The target is a STAS domain-containing protein from Thiocapsa. The site combines a mostly basic helical patch, a short loop and a stretch of hydrophobic helical surface, and the binder is a nanobody. All structures and binding outcomes here come from computation, not measurement.

Target sequence: MFASRQILNLELEEVDELAIIRLPDSQLTRLERDGFKTEMINIIGRGYRFFILDLSAVRFIDISALGAILSLLNTIGPNGRMVVCGLNHLLEDVFRLTNLNRVIEIQPDLAHARQALQAD

Starting nanobody: EVQLVESGGGLVQPGGSLRLSCAASGSISSDDDMAWYRQAPGKGRELVAGIGDEGFTIYADSVKGRFTISRDNAKNTLYLQMNSLRPEDTAVYYCAFNFNLLEPDSELGYWGQGTLVTVSS

Backbone model:
């Protein structure tokens, strides 16, 4: 059974050790980022092992938000795993240009992200 | 209102160094994102380096290890130290504030007039 709820500017779906986090707003900028970071730290503290961050609705992002995403990976630590999915073409190019795609696991969409975590 | 004035461009031989400065006037916070973009003739603006809150920085892969972005919040000034310059670095360099990271050619945000860097053997 899935548990789904909206917490601040995000949607959380929980399945066993997996937390699926979707950002329903098109912007991840300074104001939205601060609430997002706070809620993500709370979710990470609940003891999930796997995280999917679905950015498919995001069309605007700033440099500080990219930093926040990377810091969340560090907060999860070596015993956890985070997959980012749903990047549009422009955001995918930013991840590639900045080499974030080399440190953050990326999948095309939620279905592929779920499969990647299940195959292991 | 924010005004940005770049300086430090010029003609340099390959392997040389330049330091670009961007003096900002107006209200800019240490939490605000700032960036250097560049535009070669016939091409769109491309990100070179950016700096955000808590000092988080990003670099284009083509300049990583050679360029360093920094800012002095007391002087409201953004810097780009460019080392090991290559002919491919030839472009007009722009300082940006309140820009659209994903769509730099949209002309949103505050941009300086640009400073020309020419790397020629």

Numbering is sequential along each chain rather than by an antibody scheme. At the start, the nanobody's CDR1 meets target Arg30 and Asp62 to Ser64, CDR2 covers the helix from Ile63 to Leu70, and CDR3 reaches from Ile63 to Leu90, Leu91 and Val94. Each mutant is made from, and compared with, the working design, meaning the best so far. Substitutions are always in the nanobody.

## Mutant 1: positions 52 and 56

With tyrosine in place of Gly52 and histidine in place of Phe56, both in CDR2, the nanobody is a far poorer predicted binder. Gly52 only grazes target Ile63 and Ser64, while Phe56 lies against target Ile63, Leu66, Gly67 and Leu70. The mutant has no reliable modelled pose. Crowding by tyrosine or a more polar ring on that hydrophobic patch could be responsible.

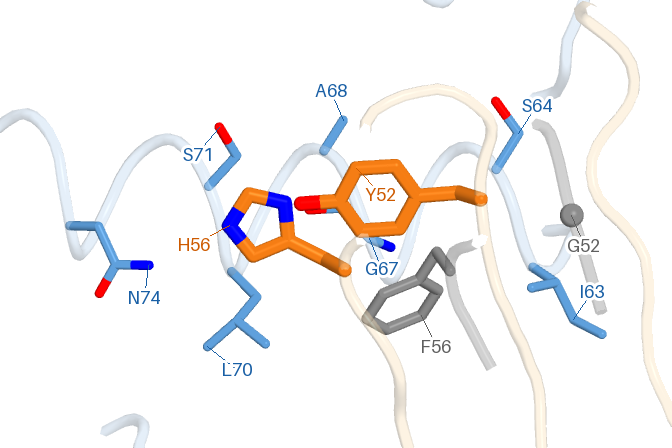
Tyr52 and His56 near target Ile63, Ser64, Gly67 and Leu70, with old side chains gray, new ones orange and target residues blue. Each close-up shows one of several predicted models, with close polar atoms joined by dashes; the text goes by what most predictions agree on, which may be fewer bonds.

## Mutant 2: positions 102 and 106

Valine in place of Leu102 and asparagine in place of Ser106, both in CDR3, leave predicted binding about the same. Valine keeps leucine's contacts with target Leu90 and Leu91 but trades Val94 for Arg59. Asn106 just brushes target Phe60, where serine had no steady partner. A shorter side chain seems tolerable at 102, but the starting sequence remains the working design.

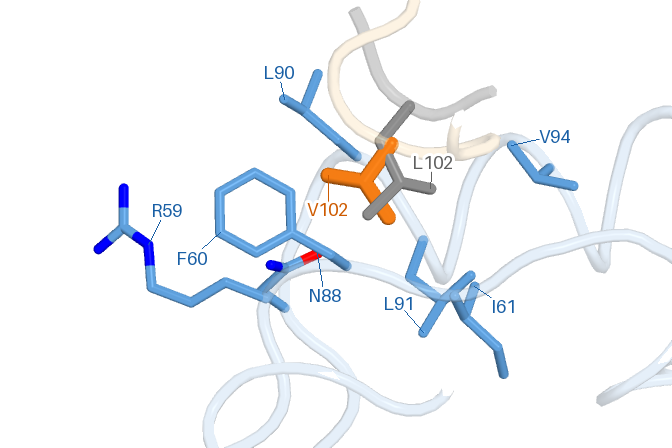
Valine in place of Leu102, near target Arg59, Leu90, Leu91 and Val94.

## Mutant 3: positions 99 and 102

Putting leucine in place of Phe99 and alanine in place of Leu102, both in CDR3, is expected to enhance affinity. Phe99 rested on target Ile63, whereas leucine only skims target Phe60 to Asp62. Ala102 gives up the hydrophobic contacts with target Leu90, Leu91 and Val94, and its backbone hydrogen bonds to target Asn88. The nanobody's Asn100 also gains a hydrogen bond to the backbone of target Arg59.

Smaller side chains may let CDR3 settle against the target's loop, though neither substitution can be credited alone. Both enter the working design.

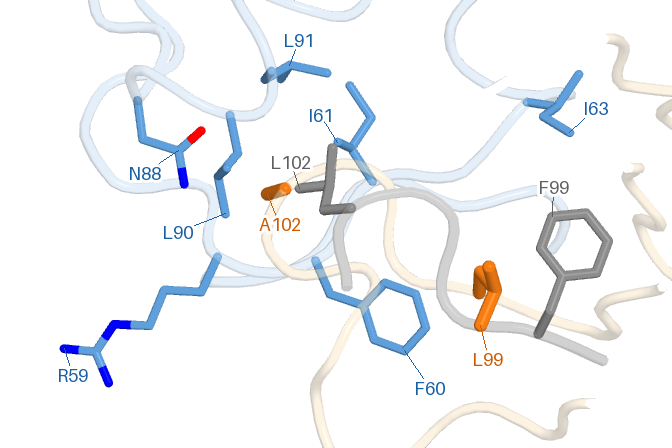
Leu99 and Ala102 near target Phe60, Ile63, Asn88 and Leu90.

## Mutant 4: positions 53 and 99

Glutamate in place of Asp53 in CDR2, with phenylalanine in place of Leu99, makes no real difference to predicted binding. The longer acid keeps the salt bridge to target Arg33 and adds one to Lys37, but leaves Arg30 and approaches the like-charged Asp34. Phe99 regains target Ile63. Gains and losses may cancel, and neither substitution is kept.

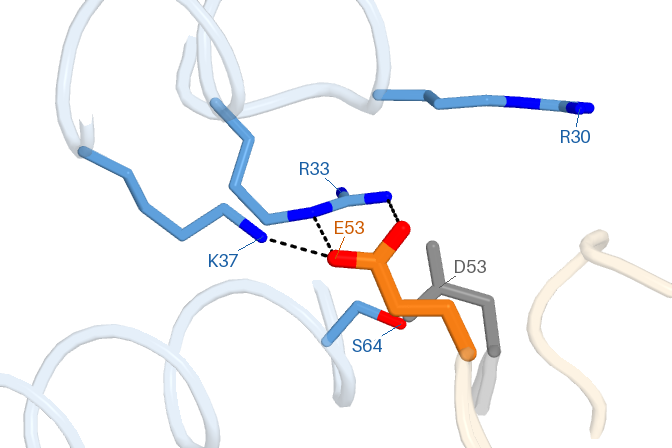
Glutamate in place of Asp53, near target Arg30, Arg33, Lys37 and Ser64.

## Mutant 5: positions 52 and 101

The mutant with valine in place of Gly52 and isoleucine in place of Leu101 is predicted to bind far worse. Valine presses on target Ile63 and Gly67, where glycine made little contact. In CDR3, Ile101 keeps leucine's backbone hydrogen bond to target Ile61, but loses Ile63 and picks up Leu91 and Val94. The pose shifts, suggesting that the new contacts come from displacement rather than a closer fit.

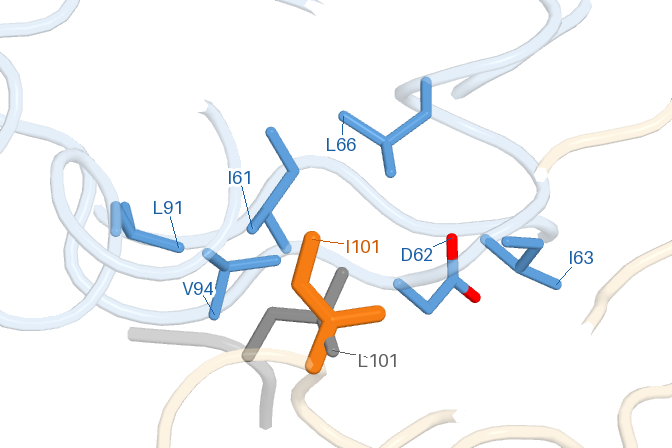
Isoleucine in place of Leu101, among target Ile61, Ile63, Leu66, Leu91 and Val94.

## Mutant 6: positions 52 and 54

Arginine in place of Gly52 and aspartate in place of Glu54 are expected to reduce affinity sharply. Arginine hydrogen bonds to the backbone of target Ser64 but brings positive charge close to target Arg33. The shorter Asp54 loses glutamate's salt bridge to that same arginine, and the nanobody's Asp53 loses its hydrogen bonds to target Ser64. Both charge and crowding plausibly contribute.

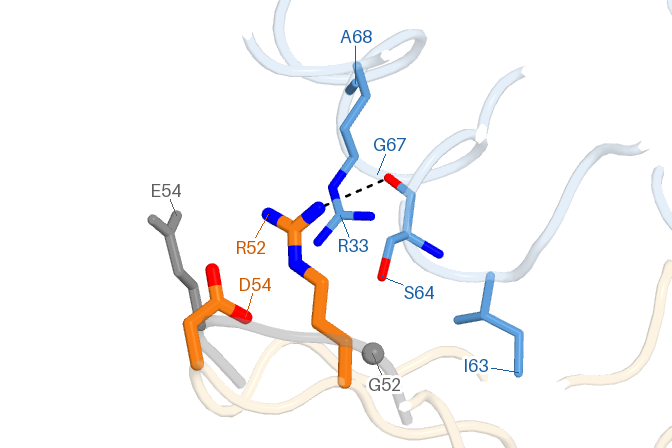
Arg52 and Asp54 near target Arg33, Ile63 and Ser64.

## Mutant 7: positions 53 and 101

Glycine in place of Asp53 and histidine in place of Leu101 give a much poorer predicted binder. Asp53 engaged target Arg30, Arg33 and Ser64, and Leu101 nestled against target Ile61 to Ile63 and Leu66. No dependable pose emerges, perhaps because one substitution deletes a salt bridge while the other puts a polar ring on hydrophobic surface.

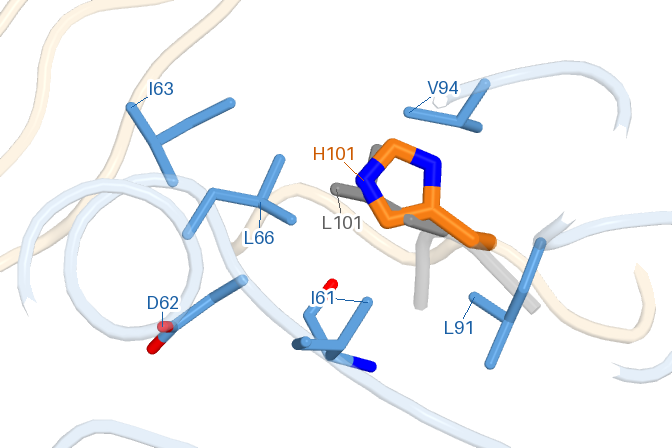
Histidine in place of Leu101, near target Ile61, Ile63 and Leu66.

## Mutant 8: positions 50 and 54

With valine in place of Gly50 and alanine in place of Glu54, both in CDR2, the nanobody is predicted to bind much worse. Gly50 lightly touched target Ile63, and Glu54 paired with target Arg33. The mutant cannot be placed with confidence, so added bulk and lost charge both remain possible causes.

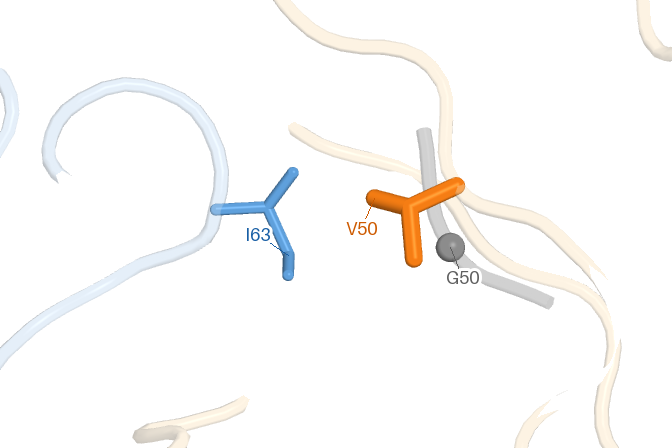
Valine in place of Gly50, beside target Ile63.

## Mutant 9: positions 52 and 101

Phenylalanine in place of both Gly52 and Leu101 is expected to reduce affinity greatly. Both original residues border target Ile63, and the mutant's binding geometry is uncertain. Aromatic rings often suit hydrophobic surfaces, but there may be too little room for them here.

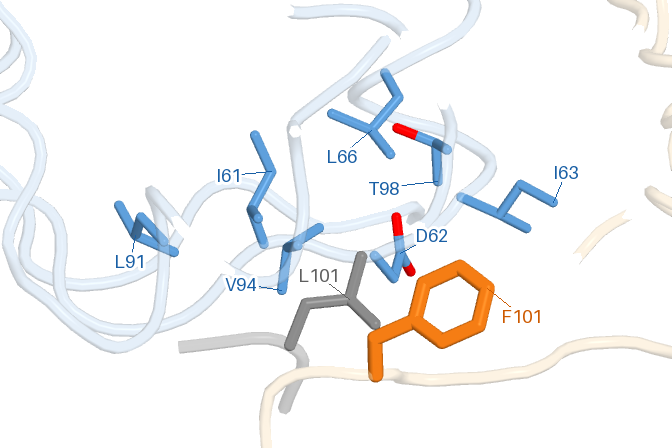
Phenylalanine in place of Leu101, near target Ile63, Leu66, Leu91 and Val94.

## Mutant 10: positions 50 and 52

Valine in place of Gly50 together with serine in place of Gly52 makes a far poorer predicted binder. Val50 now bears on target Ile63, while Ser52, like glycine, only grazes Ile63 and Ser64. The nanobody's Ile58 gains target Thr98 and Leu100, but its Asp53 loses the backbone hydrogen bond to target Ser64 and its Phe56 loses target Leu66. Even modest bulk at this pair of positions seems to disturb how CDR2 sits.

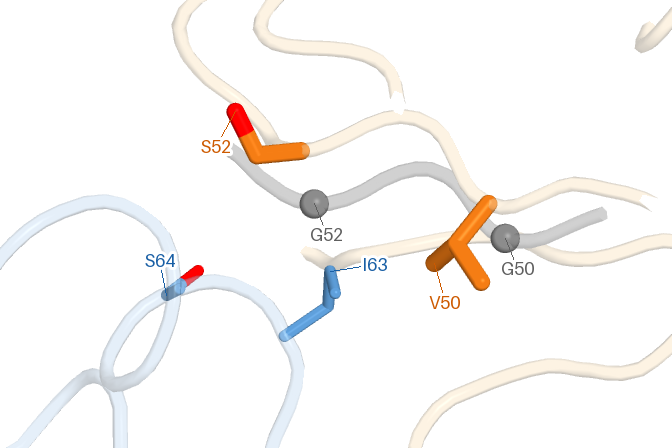
Val50 and Ser52 beside target Ile63 and Ser64.

## Mutant 11: positions 50 and 101

The design carrying leucine in place of Gly50 and isoleucine in place of Leu101 is predicted to bind far worse. Both original residues touched target Ile63, and no trustworthy pose is found for the mutant. Bulk at 50 is the likelier cause, though Ile101 also appears in mutant 5 and cannot be cleared.

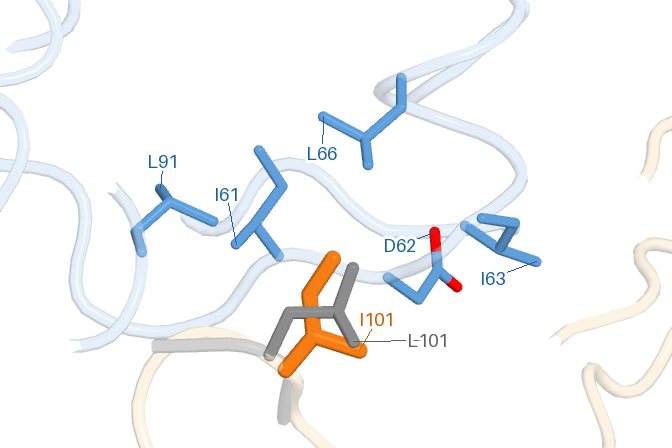
Isoleucine in place of Leu101, near target Ile61, Ile63, Leu66 and Leu91.

## Mutant 12: positions 53 and 106

Glutamate in place of Asp53 and aspartate in place of Ser106 yield a better predicted binder. Glu53 again bridges target Arg33 and Lys37, despite nearby Asp34, and keeps the backbone hydrogen bond to Ser64. The nanobody's Asp31 gains a salt bridge to target Arg30, so acids now engage the basic patch more fully.

Neither serine nor aspartate at 106 has a steady target contact. Mutant 4 also has Glu53 but differs at 99 and 106, so the gain cannot be assigned to glutamate alone. Both substitutions join the working design.

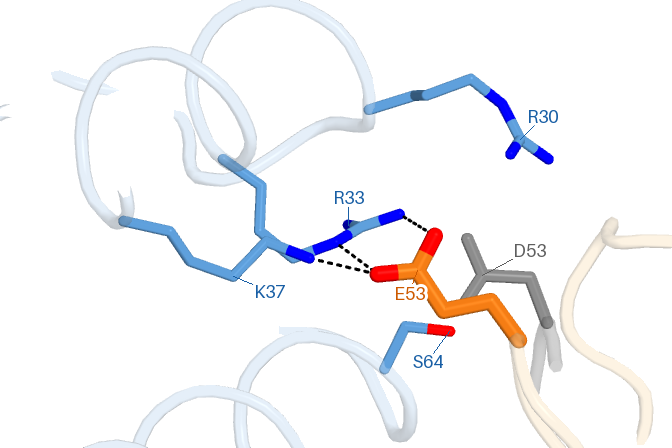
Glutamate in place of Asp53, with target Arg30, Arg33, Lys37 and Ser64.

## Mutant 13: positions 33 and 58

Valine in place of Asp33 in CDR1 and asparagine in place of Ile58 in CDR2 are expected to reduce affinity severely. Although close to the like-charged target Asp62, Asp33 hydrogen bonded to target Ser64 and the backbone of Ile63 and Ser64, a helix start well suited to an acid. Valine cannot make those side-chain bonds, and asparagine is a polar substitute for Ile58 against target Ile63. Either could explain why no convincing pose is found.

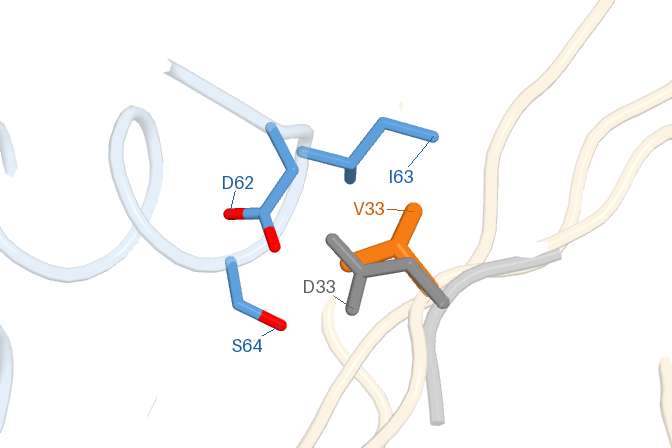
Valine in place of Asp33, laid onto the earlier design's pose beside target Asp62, Ile63 and Ser64.

## Mutant 14: positions 50 and 104

With tyrosine in place of Gly50 and glycine in place of Pro104, the nanobody is a much poorer predicted binder. The original residues only brush target Ile63 and Leu90, respectively, and the mutant has no reliable pose. Tyrosine may crowd the interface, while losing proline may loosen CDR3.

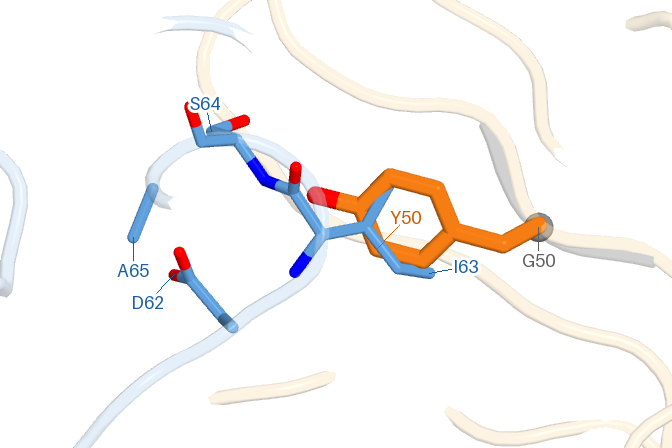
Tyrosine in place of Gly50, laid onto the earlier design's pose near target Asp62 to Ala65.

## Mutant 15: positions 51 and 99

The mutant with phenylalanine in place of Ile51 and glycine in place of Leu99 is predicted to bind worse. Both positions touch the target only lightly before and after. Elsewhere, the nanobody's Asp31 and Glu53 lose their salt bridges to target Arg30 and Lys37, respectively, and its Ile58 leaves target Ile63. The effect is probably indirect, through loop shape.

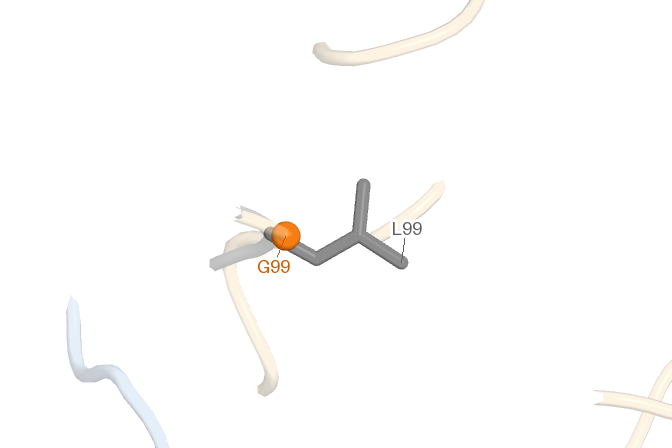
Glycine in place of Leu99, with no target residue close enough to be drawn.

## Mutant 16: positions 52 and 106

Tyrosine in place of Gly52 and methionine in place of Asp106 are expected to reduce affinity greatly. The mutant's placement is uncertain. Asp106 had no steady target partner, whereas Gly52 lay beside target Ile63 and Ser64, so crowding at 52 is the more likely explanation, consistent with mutant 1.

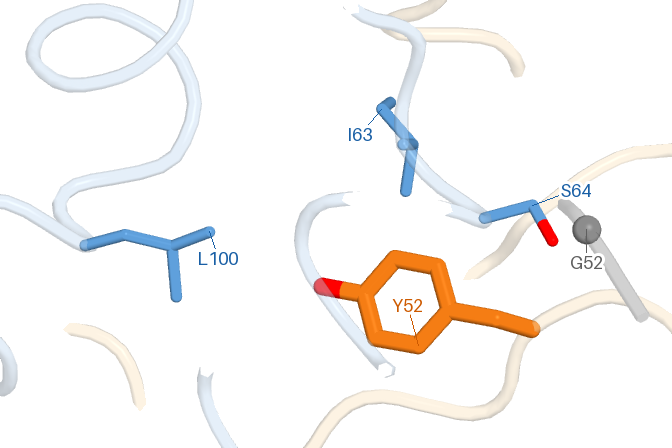
Tyrosine in place of Gly52, near target Ile63, Ser64 and Leu100.

## Mutant 17: positions 56 and 59

Methionine in place of Phe56 and leucine in place of Tyr59, both in CDR2, give a poorer predicted binder. Methionine keeps target Ile63 and Gly67 but loses Leu66 and Leu70. Position 59 only skims target Leu97 and Thr98 either way, so losing the ring's broad coverage at 56 is the likelier cause.

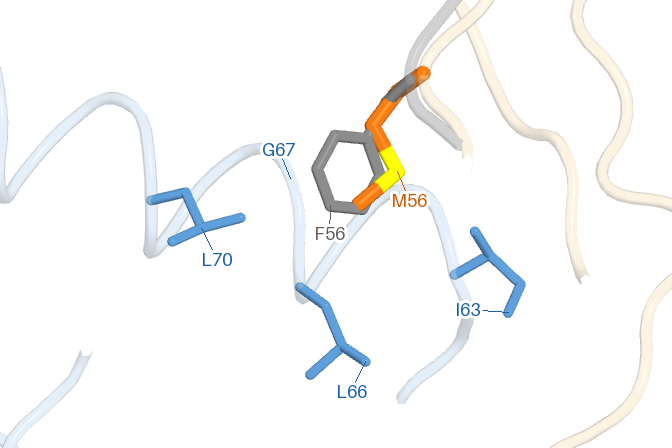
Methionine in place of Phe56, near target Ile63, Leu66, Gly67 and Leu70.

## The best design and what the target wants

The best design is mutant 12, which is predicted to bind far better than the start and has a confidently modelled interface. It carries glutamate in place of Asp53, leucine in place of Phe99, alanine in place of Leu102 and aspartate in place of Ser106.

Final sequence: EVQLVESGGGLVQPGGSLRLSCAASGSISSDDDMAWYRQAPGKGRELVAGIGEEGFTIYADSVKGRFTISRDNAKNTLYLQMNSLRPEDTAVYYCAFNLNLAEPDDELGYWGQGTLVTVSS

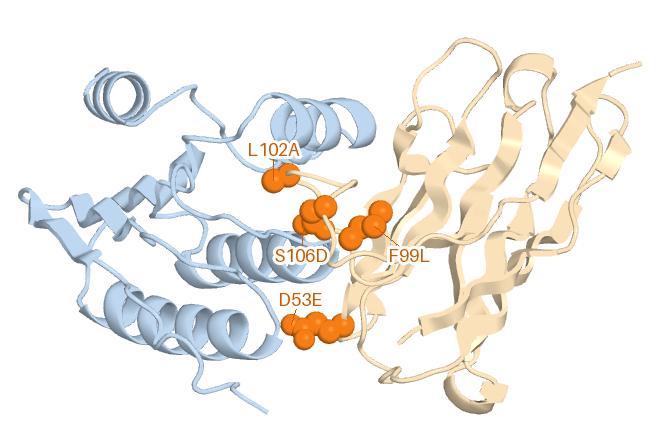
The whole final complex, with the target pale blue, the binder pale orange and side chains that differ from the start as orange spheres.

The predictions favor acids facing the target's basic patch: nanobody Asp31 and Asp32 for target Arg30, and Glu53 for target Arg33 and Lys37. They also favor the nanobody's Asp33 as a hydrogen-bond acceptor at the helix beginning with target Ile63 and Ser64.

Around target Ile63, the preferred nanobody side chains are hydrophobic: an aromatic ring at 56 that extends to target Leu66 and Leu70, isoleucine at 58 and leucine at 101. In CDR3, the pairing of Leu99 and Ala102 accompanies hydrogen bonds from nanobody residues 100 to 102 to target Arg59, Ile61 and Asn88. The framework's Ala60 and Asp61, never varied here, hold the edge at target Leu97 and Asn99.

Above all, the predictions favor keeping the nanobody's Gly50 and Gly52. Every mutant replacing either is predicted to bind far worse, although each carries two substitutions. The things to avoid appear to be bulk at these two positions, positive charge near target Arg33, and polar replacements for the hydrophobic side chains around target Ile63.